# Substitutions in a nanobody against a gelsolin-like domain

Target, a gelsolin-like domain-containing protein from Protostomia: MNRVDPAFARVDAKRAGFYVWRIENMQVVPIAKEFYGEFFRGDSYIVLSIKDVRGLDSHVHFWLGNDTSQDEAGVAAYKSVELDDLLGGSPVEHREVEGHESRRFLGYFPNGIK

Starting nanobody (VHH): EVQLQASGGGLVQAGGSLRLSCAASGRTSDLLVAAWFRQAPGKEREFVTAIILLVDRTSYTDSVKGRFTISRDNAKNTVYLEMNSLKPEDTAVYYCATAETFRRSKLGRLEEYDYWGQGTQVTVSS

Here is the predicted structure of the unmutated complex.
């Protein structure tokens, strides 16, 4: 519960930022920025958006591909709550499902996703 | 659309127990959090407890810790509030609420919830 996954070590809760992680073999793995917006249906992802326009506005999304396993989907949910804990419970938590993503989530990727 | 039906309220003597149910119907697979609020006569609706679905993390207002337990049954799309050691000050209409998003630091805020049941009356006599 109180362990912080090393994958979240780069997160600066007090500064604007945008971070994407993939769940690989039940582990949270940061992905390189050139691959942001490329979501594979066999995987699950965690996305953190921190904006600082007149105060911090943080959102954590866990994205579930249609072919992701139940185990990896469960890891994505658990780790997104762990990330929320790291940030003091201030982020808004969102579930995103392939093909049914929220407008906010899609707005992070001006050239679309996938 | 989600519809919530709260039930299980009633009259009970102090020290007694009740179990409230909140059955959800409609598009329930997107819900991430469920909560119970209560409103006593002449007072504002106040937070009682919440559960973060999928991870079963719970949060309680101080006055009910150790006496009340929130739980869920995903197969029935139902959230429960087990109330033990009831006191006259627990008398209120109890409302269940759910949401498709949540902010863990704001679970006690009414505006964090998208869907509300109509409530069930709990009366605790001394």

Residues are numbered sequentially along each chain, not by an antibody scheme. All structures and binding effects described here are computed predictions, not measurements.

The target site has a helical part (A77, Y78, V81, D84, D85), a loop (G88 to P91) and a strand part (F62, V92 to R95). In the starting design, the binder's CDR1 meets the strands, CDR2 lies against the helix and F62, and CDR3 follows the loop into the adjoining strand. Each variant is built on the running best, initially the starting design.

## 1. L32T, V55L, R57F, R104A

This variant scores far below the running best. No reliable binding pose is predicted, so only the old contacts are known. Binder L32 rests on target F62, H94 and R95, binder V55 touches target Y78 and V81, and the arginines form salt bridges to the acidic helix. The damage cannot be assigned to one substitution.

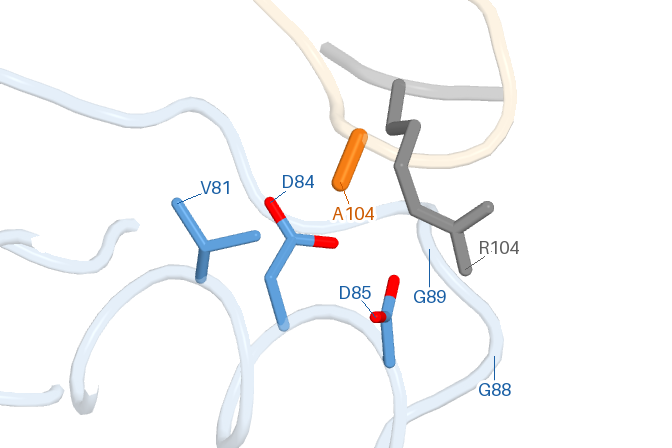
R104A near target V81, D84 and D85, with the old side chain gray, the new one orange and target residues blue. Dashes in these pictures mark polar contacts in a single prediction; the description keeps to bonds found in a majority of the models.

## 2. L31W, R103Y

The pair is expected to give a much weaker binder, and the model cannot place it with confidence. Binder L31 only grazes target R95, while R103 hydrogen-bonds to the backbone of target S90. Tyrosine may not sustain that bond, and either new ring could crowd the interface.

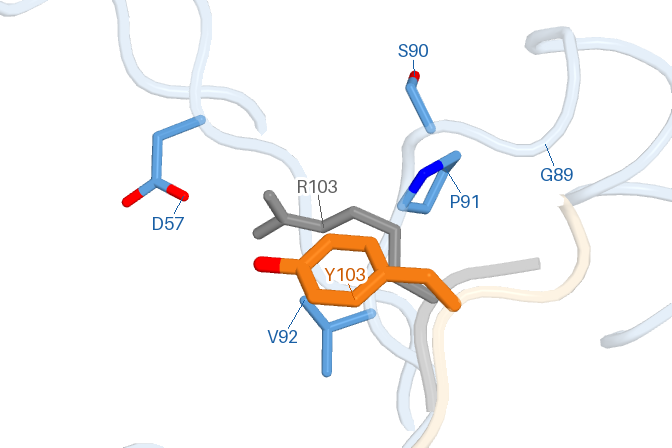
R103Y beside target S90, P91 and V92.

## 3. L32V, V55G

These substitutions score far below the running best, with no dependable pose. Both remove hydrophobic surface, from the target strands at binder position 32 and from target Y78 and V81 at position 55. Lost packing is a plausible cause.

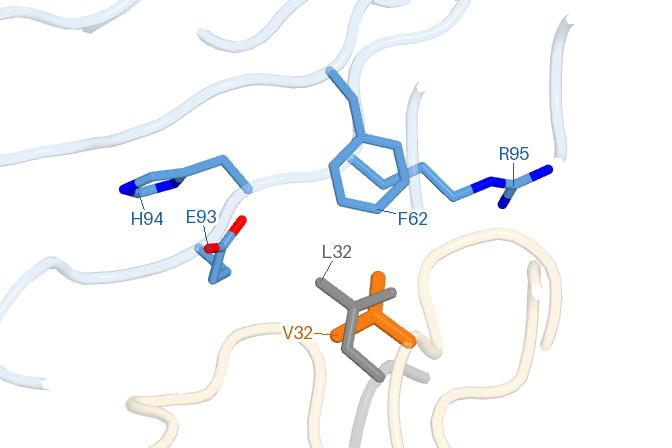
L32V beside target F62, H94 and R95.

## 4. V55I, R57I, F102Y, K106A

The variant scores about level with the running best and is not carried forward. Binder I55 extends its packing to target A77, while I57 trades a salt bridge with target D85 for contact with V81. Binder Y102 keeps the backbone hydrogen bond to target E93, and position 106 has no steady contact either way. Gains and losses may cancel.

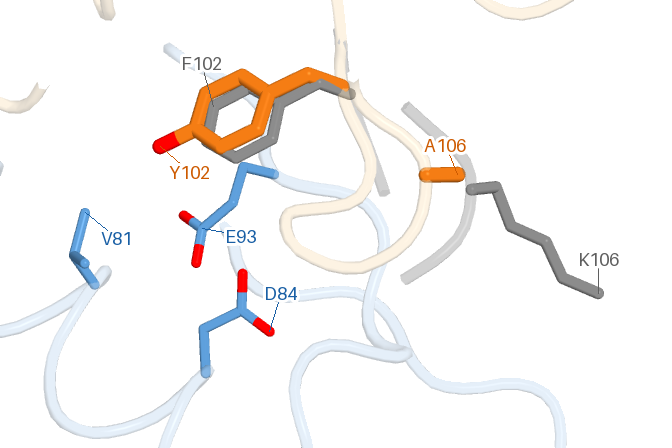
F102Y and K106A, with target V81, D84 and E93.

## 5. E100D, F102W, R104S, S105W

A much weaker binder is expected, and its placement is uncertain. Binder E100 has only marginal contact with target E93, but F102 and S105 hydrogen-bond to the backbone at target E93 and G89. Tryptophans might disturb that close approach, and serine cannot replace the salt bridges of binder R104.

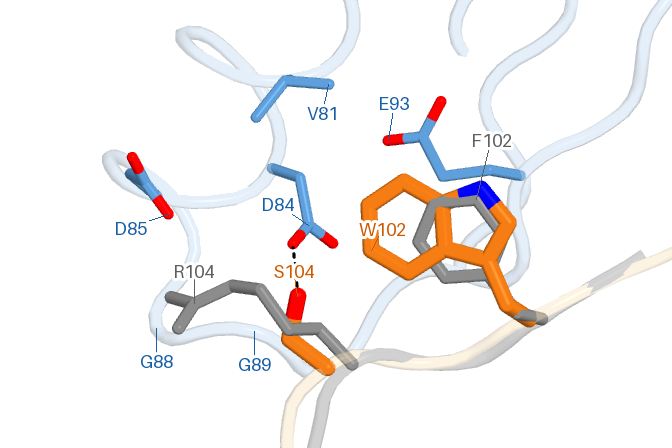
R104S and F102W, with target D84, D85, G89 and E93.

## 6. R104F, S105R

This pair scores far below the running best and yields no trustworthy pose. Phenylalanine gives up the charge pairing with target D84 and D85. Arginine replaces a small serine whose side chain bonds to the backbone of target G89, and may be too long to do the same.

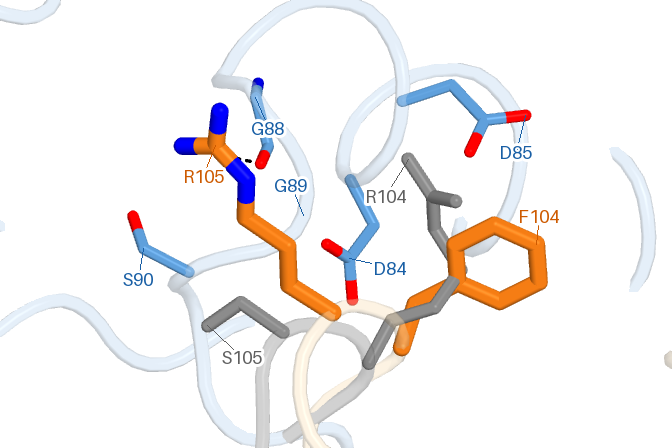
R104F and S105R near target D84, D85 and G89.

## 7. R103V, S105N

The variant scores above the starting design and becomes the running best. Binder V103 loses the hydrogen bond to target S90 but lies against both S90 and V92. Binder N105 keeps the bonds to target G89 and also reaches the backbone of G88. A compact hydrophobic group and a short amide appear to suit this loop, though their contributions are not separated.

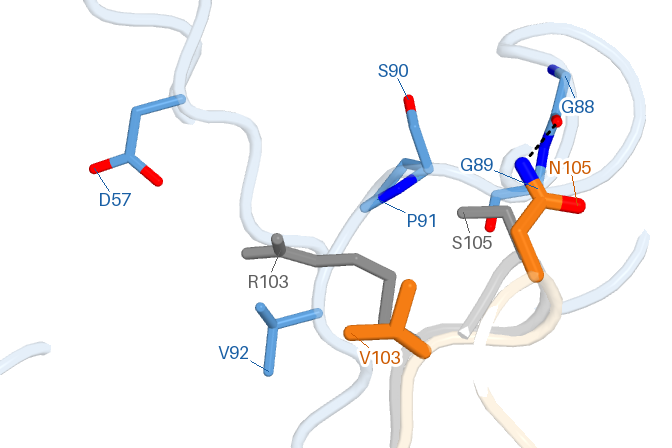
R103V and S105N along target G88 to V92.

## 8. L32W, T101E, R104K, N105R

This combination is expected to be a much weaker binder, and no pose is well supported. Binder L32 and T101 both touch target H94, so the substitutions bring bulk and charge to the same patch. Lysine preserves the charge at binder position 104, but R105 removes the amide that bonds to the target loop.

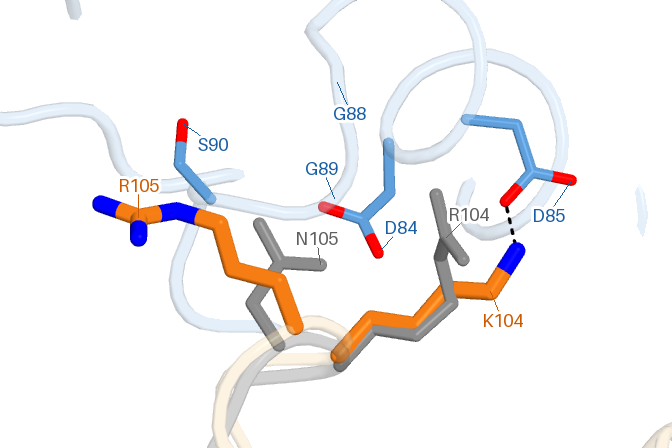
N105R and R104K near target D84, D85, G88 and G89.

## 9. L54M, V103R, K106Q, L110E

The variant scores below the running best. Binder M54 keeps its contacts with target F62 and A77, and positions 106 and 110 make no steady contact. Binder R103 touches target V92 but no longer S90. Elsewhere, binder V55 leaves target V81, R104 loses its bridge to target D84, and N105 loses a bond to target G89, suggesting a looser fit overall.

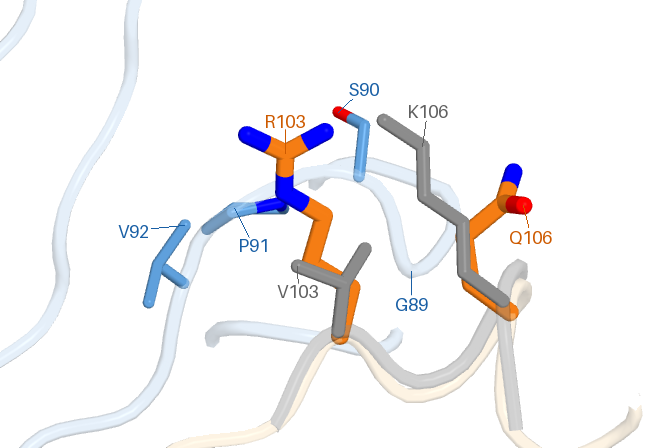
V103R and K106Q, with target S90, P91 and V92.

## 10. V55F, R104T

A weaker binder is expected from this pair. Binder F55 adds contact with target A77, and F102 gains target V81. However, binder T104 meets only target D84, giving up the salt bridges and the backbone bond to G89, while binder L32 leaves target H94. Extra contact with the helix apparently does not make up for these losses.

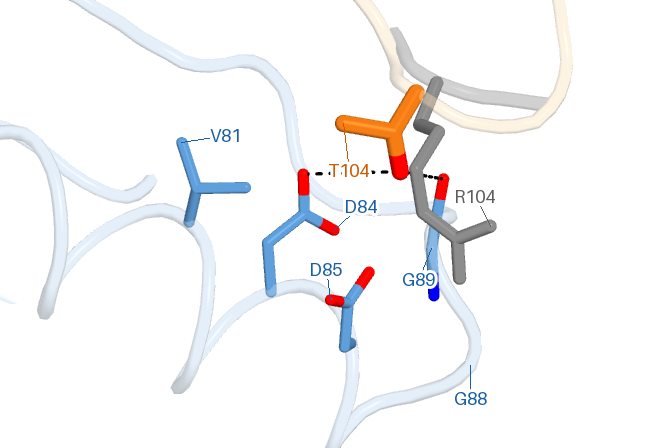
R104T near target D84, D85 and G89.

## 11. S29A, R104H

The variant scores far below the running best. Binder A29 retains the backbone hydrogen bond to target R95. Binder H104 still holds target G89, but its links to D84 and D85 become ordinary hydrogen bonds. A mostly neutral, polar ring may be a poor partner here, although the modest contact changes do not explain so large a drop.

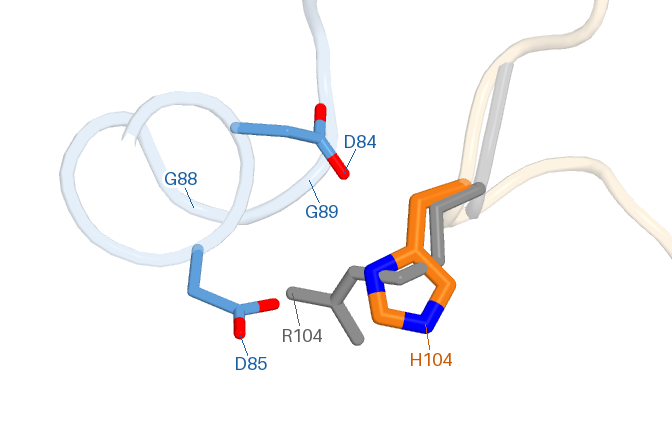
R104H near target D84, D85 and G89.

## 12. S29D, V103L

This pair is expected to bind much more weakly. Binder D29 keeps its backbone bond to target R95, and L103 adds contact with target P91. Binder R104 packs against target D85, but it and N105 lose their backbone-to-backbone bonds with target G89. The longer leucine may lever CDR3 away from the loop.

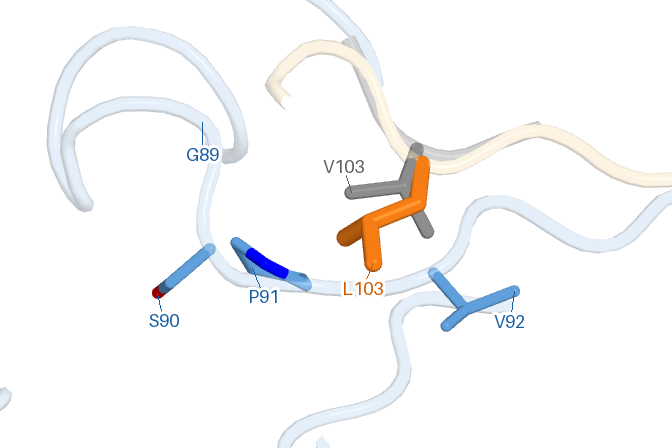
L103, replacing V103, beside target S90, P91 and V92.

## 13. L32M, V103F

The result scores far below the running best, without a credible pose. Binder L32 lies against target H94 and R95, and V103 against target S90 and V92. Both replacements are hydrophobic, which suggests that shape matters at one or both positions.

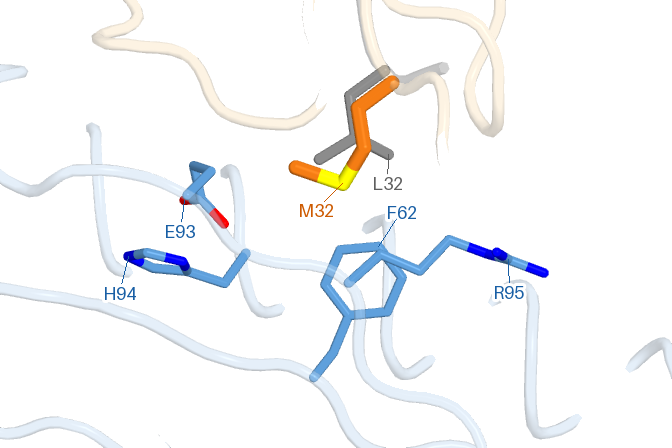
L32M beside target F62, H94 and R95.

## 14. V55I, R104L

The variant is expected to be a stronger binder and becomes the running best. Binder I55 covers target A77, Y78 and V81. Binder L104 gives up the salt bridges but packs against target V81, D84, D85 and G89, keeping the backbone bond to G89. Exposed salt bridges compete with water, so well-fitted nonpolar contact can plausibly replace them. Neither substitution is tested alone.

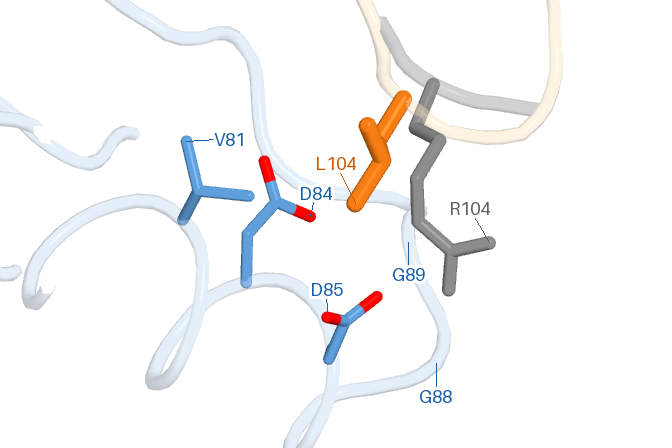
R104L near target V81, D84, D85 and G89.

## 15. V103R, L104R

Restoring these arginines scores far below the running best. Binder R103 keeps target V92 but loses S90. Binder R104 forms a salt bridge with target D85 and retains the backbone bond to G89, yet leaves V81 and D84. Since I55 is unchanged, the valine and leucine evidently matter as a pair, probably through their packing.

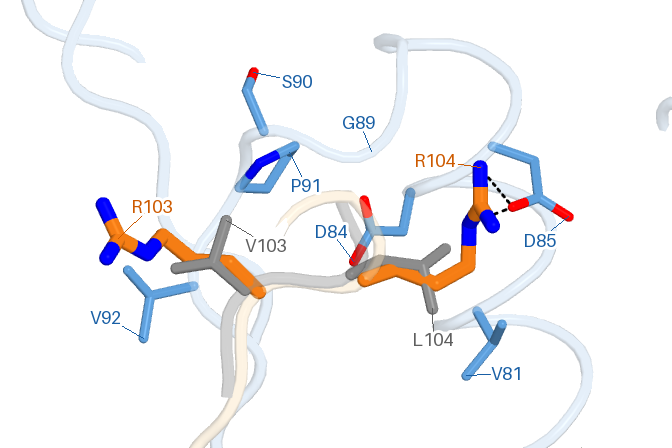
L104R and V103R, with target V81, D85, S90 and V92.

## 16. L54M, V103R, L104R, N105S

This variant is expected to be a much weaker binder. Binder M54 reaches further, to target L64 and A73, and R103 touches both target S90 and V92. However, binder R104 bridges to target D85 while losing V81 and D84, and S105 no longer reaches target G88. CDR3 is back to its starting sequence, and the wider methionine contact does not compensate.

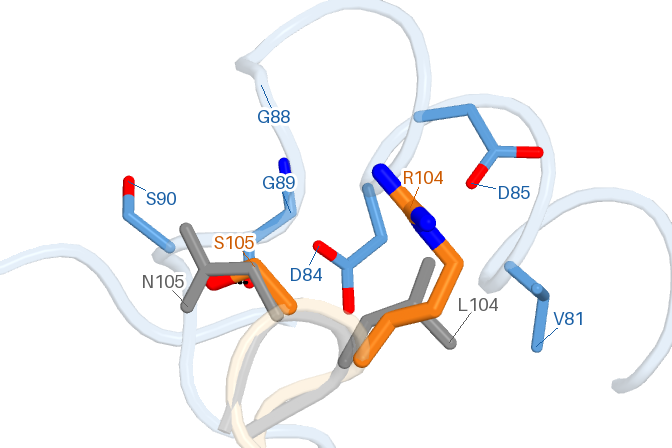
L104R and N105S near target V81, D85, G88 and G89.

## 17. I52L, L54M, D56G, K106R

The variant scores above the running best and replaces it. Binder L52 gains a contact with target V81, while M54 maintains those with F62 and A77. Binder positions 56 and 106 have no steady contact before or after. The added packing is the visible change, but removing an aspartate from CDR2, which faces an acidic helix, could also help.

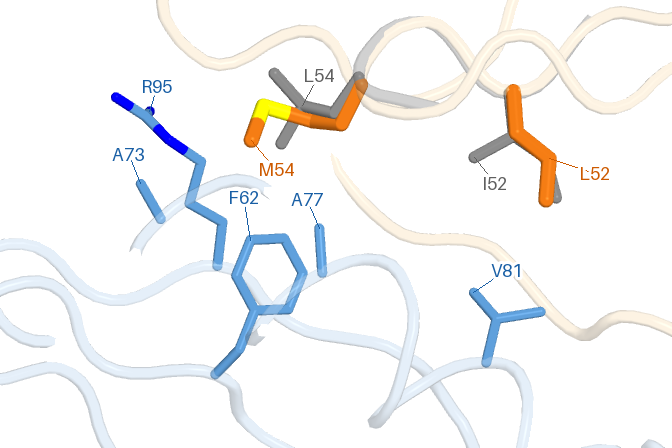
L54M and I52L, with target F62, A77 and V81.

## 18. D30L, F102W

These substitutions score far below the running best. Binder D30 forms a salt bridge with target R95, which L30 only brushes. Binder W102 keeps the backbone bond to target E93, hydrogen-bonds to D84 and reaches V81, and binder M54 gains target A73. However, binder L52 and L104 both lose target V81, perhaps displaced by the tryptophan. Either this or the lost salt bridge could account for the drop.

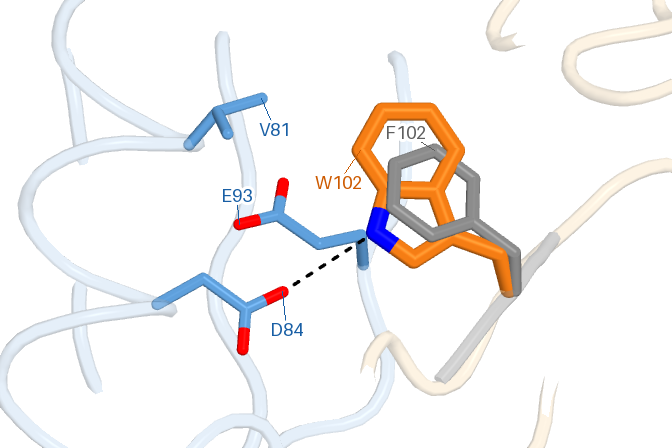
F102W near target V81, D84 and E93.

## The best design

The best design is variant 17: EVQLQASGGGLVQAGGSLRLSCAASGRTSDLLVAAWFRQAPGKEREFVTAILLMIGRTSYTDSVKGRFTISRDNAKNTVYLEMNSLKPEDTAVYYCATAETFVLNRLGRLEEYDYWGQGTQVTVSS

It carries I52L, L54M, V55I, D56G, R103V, R104L, S105N and K106R. It scores far above the starting design, and its interface is predicted with confidence.

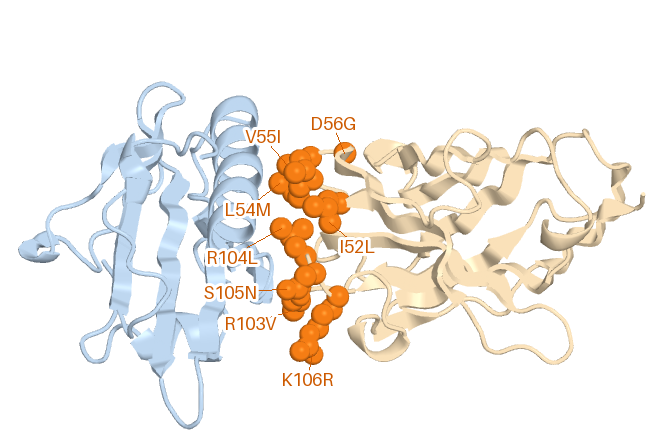
The whole final complex, with the target pale blue, the binder pale orange and side chains that differ from the start as orange spheres.

## What this target wants

On the helix, the predictions favor aliphatic side chains around target V81, supplied by binder L52, I55 and L104. Binder M54 covers target F62 and A77, and R57 keeps a salt bridge to target D85. Despite the nearby acids, the best-scoring designs have leucine at position 104.

Along the target loop and strand, they favor backbone hydrogen bonds from binder positions 104 and 105 to target G89, and from F102 to target E93. These go with a compact valine at 103 and an asparagine at 105 that reaches target G88. Binder L32 and T101 cover target H94, while the S29 backbone and acidic D30 hold target R95.

The predictions disfavor variants with larger residues at binder position 103, tryptophan at 102, arginine or tryptophan at 105, or replacements for L32. Every variant changes several residues, so these preferences are inferences. Added contacts appear unhelpful when they come at the cost of the backbone bonds to target G89 or the packing around V81.